Designing a nanobody against a flavin oxidoreductase

The target is a flavin oxidoreductase from Brevibacterium: MSADPEDFKHAFRHHPAGVAVITAQSPDGPIGLTVSSLASVTLQPPMLHFSVSTARYSASRLLGAETFVVNTLGAEHAEIARAFARSDGPRFTPEQGFATLEGGDPYLPGAHAVLHCRFASQTPAGDSTVCVGEITDIITAEPGRALVYVDREFYALDAADRI

The starting nanobody, numbered sequentially along its chain, is: QVQLQESGGGLVQAGGSLRLSCAASGRTLSTFDVAWFRQTPGKEREFVAAISASGGDTLYADSVKGRLTISRGNAKNTVSLQMNVLKPDDTAVYYCAAPEGLIDSYYAYWGQGTQVTVSS

All structures and binding outcomes here are computed predictions, with no laboratory measurement behind them.

Problem: What does P99D, in the binder's CDR3 loop, do to the starting design?

Solution: The modelled interface improves greatly, making this variant the reference. Proline has no lasting contact, whereas aspartate forms a salt bridge with target R56. Binder S105 and Y107 gain hydrogen bonds and binder R27 no longer sits near the like-charged target R152, although bonds to target K9 and R13 disappear. Both the added charge and a freer backbone may help.

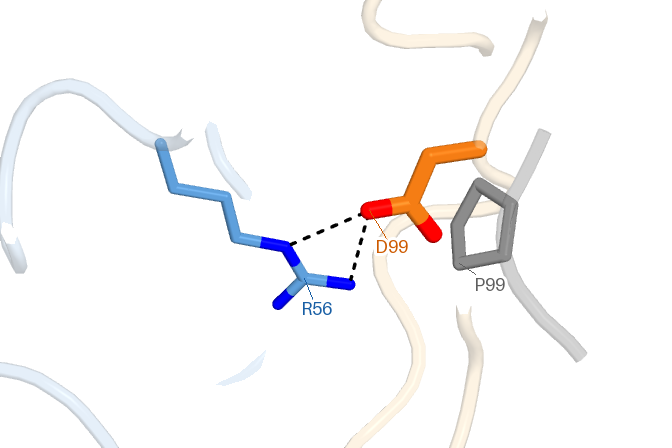
P99D beside target R56, with the old side chain gray, the new one orange and the target blue. Throughout, dashed lines are the polar contacts of just the one model drawn; only those that persist from model to model count as bonds in the text.

Problem: What follows from D99G and L102E in CDR3?

Solution: The modelled interaction gets stronger, and both substitutions are kept. Glycine gives up the salt bridge to target R56, so that bridge is dispensable here. Binder E102 lies against target R152 as leucine did, and binder D104 gains a salt bridge to it. Acidic neighbours plausibly suit this arginine.

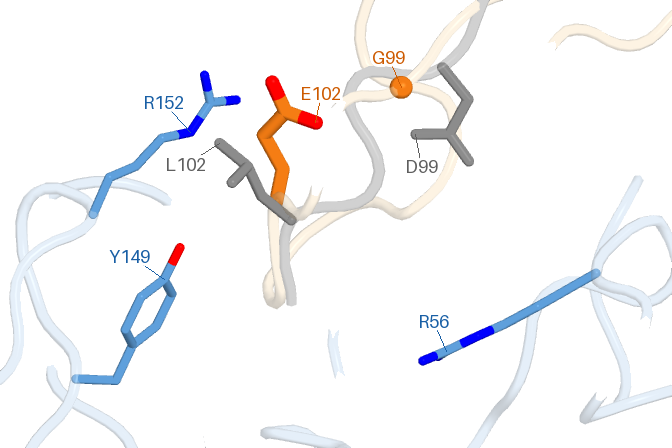
L102E and D99G with target R56, Y149 and R152.

Problem: How does the CDR3 charge reversal D104R fare?

Solution: Predicted binding is about unchanged, and the reference stays. Arginine loses the salt bridge to target R152 but hydrogen bonds to the backbone of target F12, H15 and Y149, apparently an even trade.

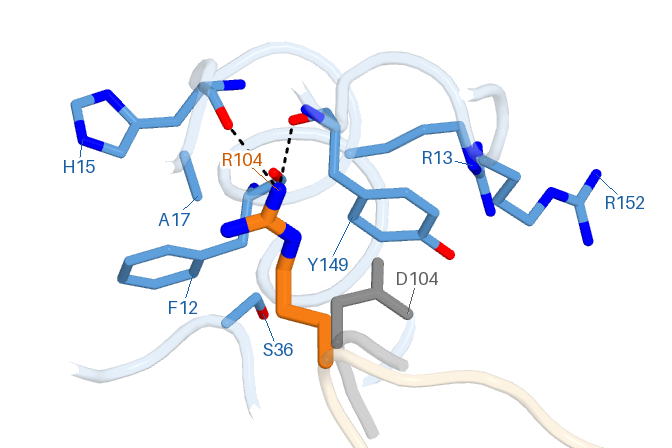
D104R with target F12, H15, Y149 and R152.

Problem: What happens with D33Y in CDR1, A50W in CDR2 and Y106E in CDR3?

Solution: The modelled interface deteriorates sharply, and the binder cannot be placed reliably. In the reference, binder D33 hydrogen bonds to target S87, A50 grazes target A55, and Y106 rests on target R56. Two added rings may crowd this area, but no substitution can be singled out.

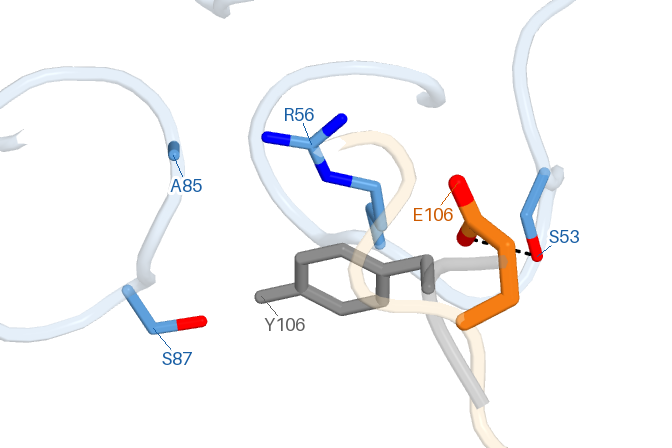
Y106E with target S53, R56, A85 and S87.

Problem: What about D33N and A35D in CDR1, with G101P in CDR3?

Solution: The set is predicted to destabilize the complex severely, leaving no trustworthy binding geometry. In the reference, binder A35 has no persistent target contact and G101 brushes target A85 and R86. A charge at 35 or a rigid proline could distort the binder, while asparagine could alter the bond to target S87.

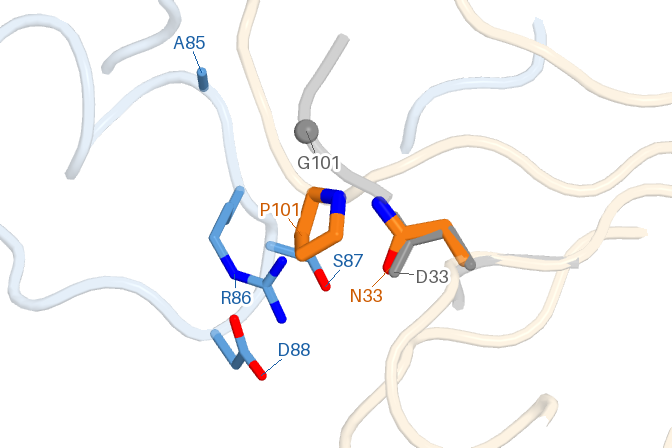
D33N and G101P, laid onto the reference pose, with target A85, R86, S87 and D88.

Problem: How do S52T and L59N in CDR2 combine with Y106F in CDR3?

Solution: The modelled interaction gets much weaker. Binder T52 meets target S87 more fully than serine did, N59 replaces packing on target A55 and S60 with hydrogen bonds, and the ring at 106 moves from target R56 to F8. These contacts do not readily explain so large a loss.

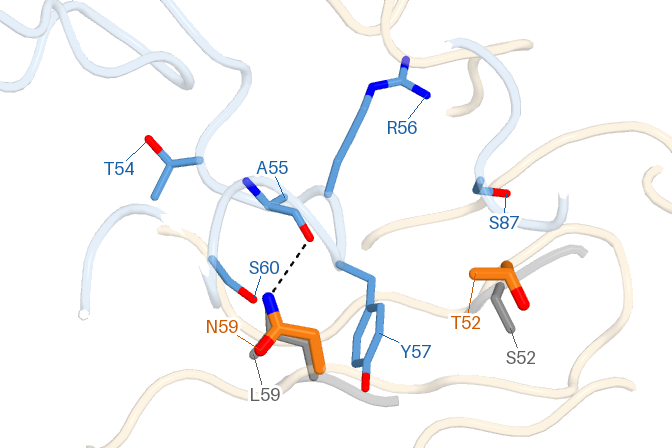
L59N and S52T with target A55, S60 and S87.

Problem: What does Y106W do alone?

Solution: The modelled interface holds about level, and the reference stays. The larger ring leaves target R56 for F8 and K9 on a helix. Binder S105 gains a hydrogen bond to target S51 while binder I103 loses contact with target A85, changes that seem to balance.

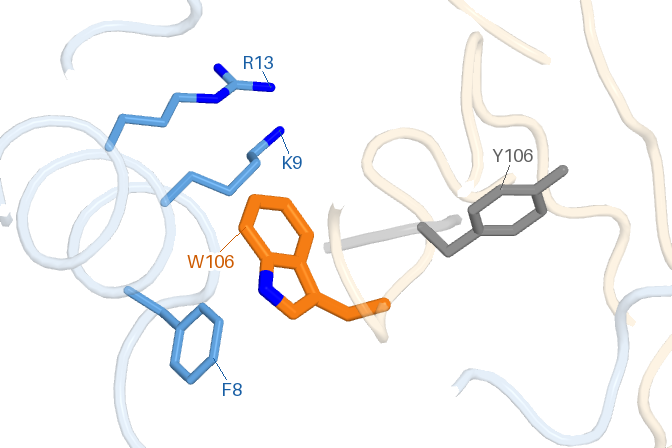
Y106W with target F8, K9 and R13, the old binder laid onto the new pose.

Problem: And if Y106W comes with G101A and Y107R, also in CDR3?

Solution: The modelled interface deteriorates. Binder A101 settles against target R86 and S87, and W106 again reaches target F8 and K9. However, R107 gives up tyrosine's hold on target S53 and A55 and lies near the positive target R152. The binder shifts, and its F37, F47 and L59 lose packing contacts. Repulsion and the lost ring are plausible causes.

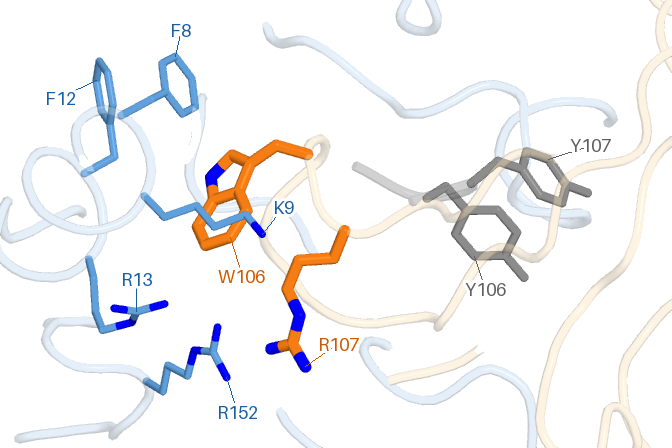
Y106W and Y107R with target F8, K9 and R152, the old binder laid onto the new pose.

Problem: How does Y106L compare with the reference?

Solution: It is predicted to destabilize the complex. Tyrosine's packing against target R56 gives way to a hydrogen bond from the binder backbone. Since tryptophan is tolerated, a broad aromatic surface may matter here.

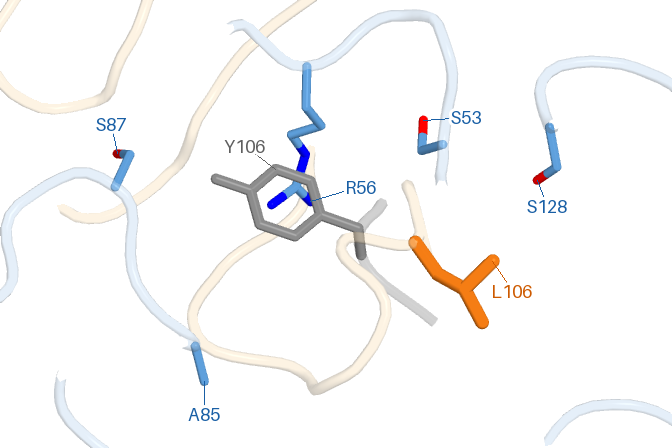
Y106L with target S53, R56 and S87.

Problem: What results from D33Y and A50W with E100Y in CDR3?

Solution: The modelled interaction gets far weaker, and no dependable arrangement emerges. The reference has hydrogen bonds from binder D33 to target S87 and from the E100 backbone to target R86. Both variants carrying D33Y and A50W fare badly, which casts suspicion on that pair without separating its members.

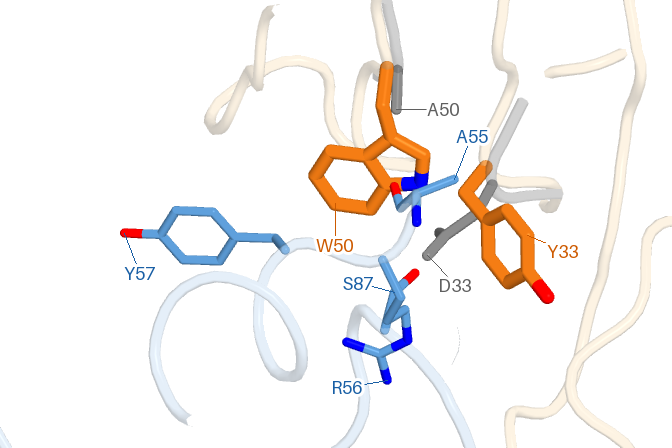
A50W and D33Y with target A55, R56, Y57 and S87.

Problem: What is the effect of D57E and T58L in CDR2, plus Y109H in CDR3?

Solution: Predicted stability is much the same, so the reference stands. Either acid at binder 57 leans on target Y57, either residue at 58 only skims it, and H109 loses just a glancing contact with target R152.

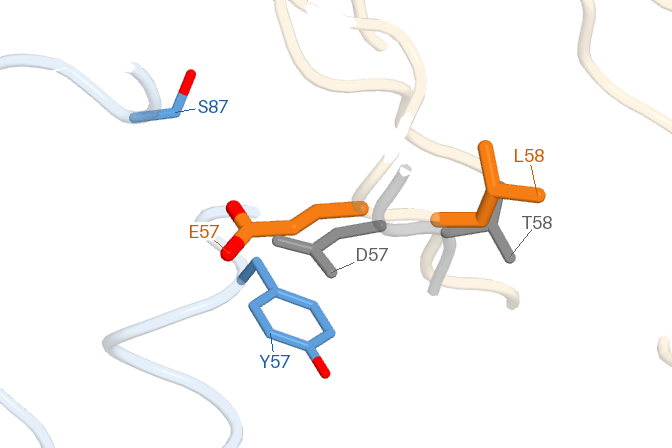
D57E and T58L with target Y57 and S87.

Problem: What do D57Y and T58A in CDR2 do alongside Y106F?

Solution: The modelled interaction gets weaker. The binder's new tyrosine still contacts target Y57, A58 loses a marginal contact, and F106 stays against target R56. Binder S54 gains packing on target D88, while D104 loses its salt bridge to target R152. That loss may contribute, but the responsible substitution is unclear.

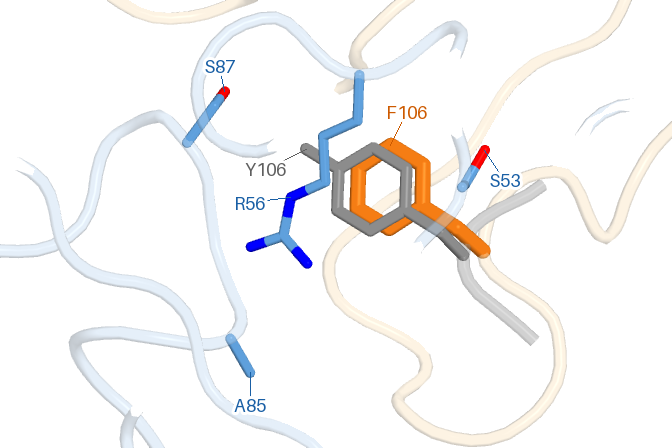
Y106F with target S53, R56, A85 and S87.

Problem: How does the complex respond to G101F and S105P in CDR3?

Solution: The modelled interface improves, and both enter the reference. Where glycine made little contact, binder F101 packs against target R86 and R152, and its backbone bonds to target R56. Where serine had no regular partner, P105 fits against target S51 and V52, with a backbone hydrogen bond to target S128. Added packing and a stiffer loop may outweigh the contacts lost with target A55 and F154.

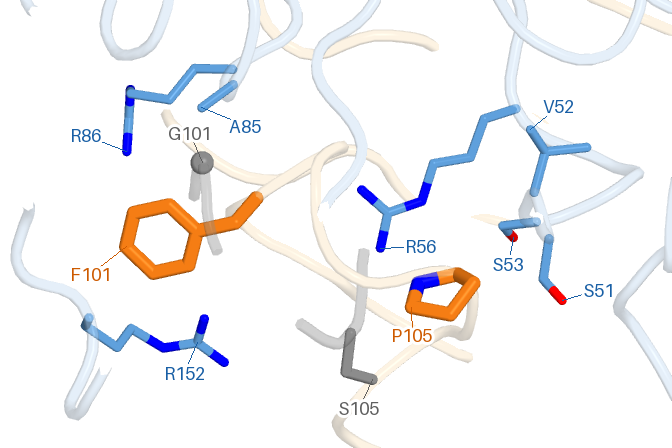
G101F and S105P with target S51, V52, R56, R86 and R152.

Problem: What happens when D104R is combined with Y107F and A108E in CDR3?

Solution: The trio is predicted to stabilize the complex and is carried forward. Binder R104 exchanges the salt bridge to target R152 for packing on target Y149 and a bond to the target F12 backbone. F107 lacks tyrosine's hydrogen bond but rests on target A55 and R56. E108 keeps its backbone bond to target K9 and adds packing, where opposite charges may help. D104R alone was neutral in an earlier reference, so the gain cannot be assigned to one substitution.

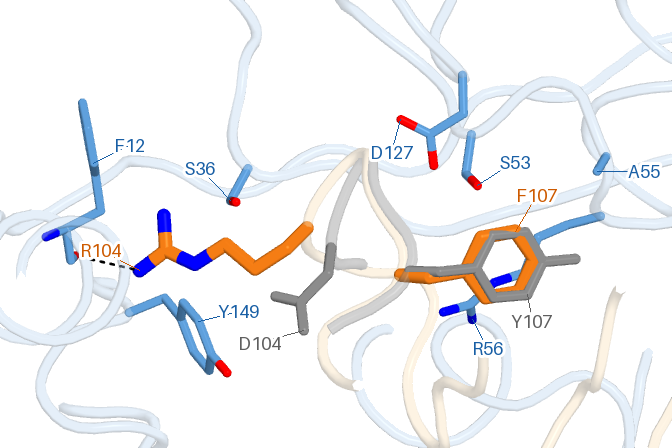
Y107F and D104R with target F12, A55, R56 and Y149.

Problem: What does F101I in CDR3 change?

Solution: The modelled interaction is about as strong, and the reference keeps phenylalanine. Isoleucine loses contact with target A85 but preserves the backbone bond to target R56 and packing on target R86, suggesting that a ring is unnecessary here.

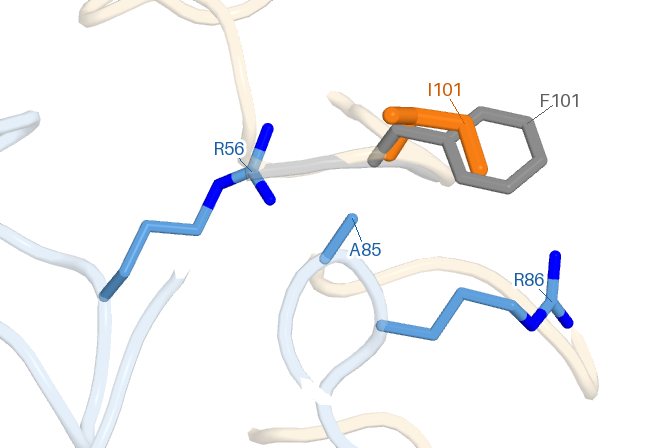
F101I with target R56, A85 and R86.

The best design overall carries P99G, G101F, L102E, D104R, S105P, Y107F and A108E, and its confidently modelled interface is greatly improved over the start: QVQLQESGGGLVQAGGSLRLSCAASGRTLSTFDVAWFRQTPGKEREFVAAISASGGDTLYADSVKGRLTISRGNAKNTVSLQMNVLKPDDTAVYYCAAGEFEIRPYFEYWGQGTQVTVSS

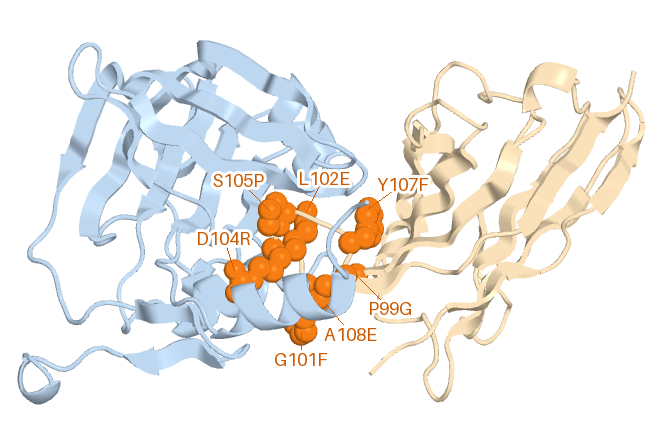
The final complex, with the target pale blue, the binder pale orange and side chains that differ from the start as orange spheres.

The predictions favor a binder whose CDR3 carries most of the interface. They favor glycine or aspartate over proline at 99, a hydrophobic side chain at 101 against target R86, proline at 105 against target S51 and V52, and aromatic rings at 106 and 107, near target F8 and A55 respectively. Binder glutamates at 100, 102 and 108 meet target R86, R56 and K9, while 104 accepts aspartate or arginine. Several of these preferences rest on grouped substitutions. Binder I103, never varied, nestles among target T34, V35, S36, Y149 and F154.

Outside CDR3, the predictions favor keeping binder D33 against target R56 and S87, a small residue at 50, an acid at 57 and leucine at 59. They disfavor leucine at 106 and the combinations that put bulky rings at 33 and 50, arginine at 107, or aspartate at 35 with proline at 101.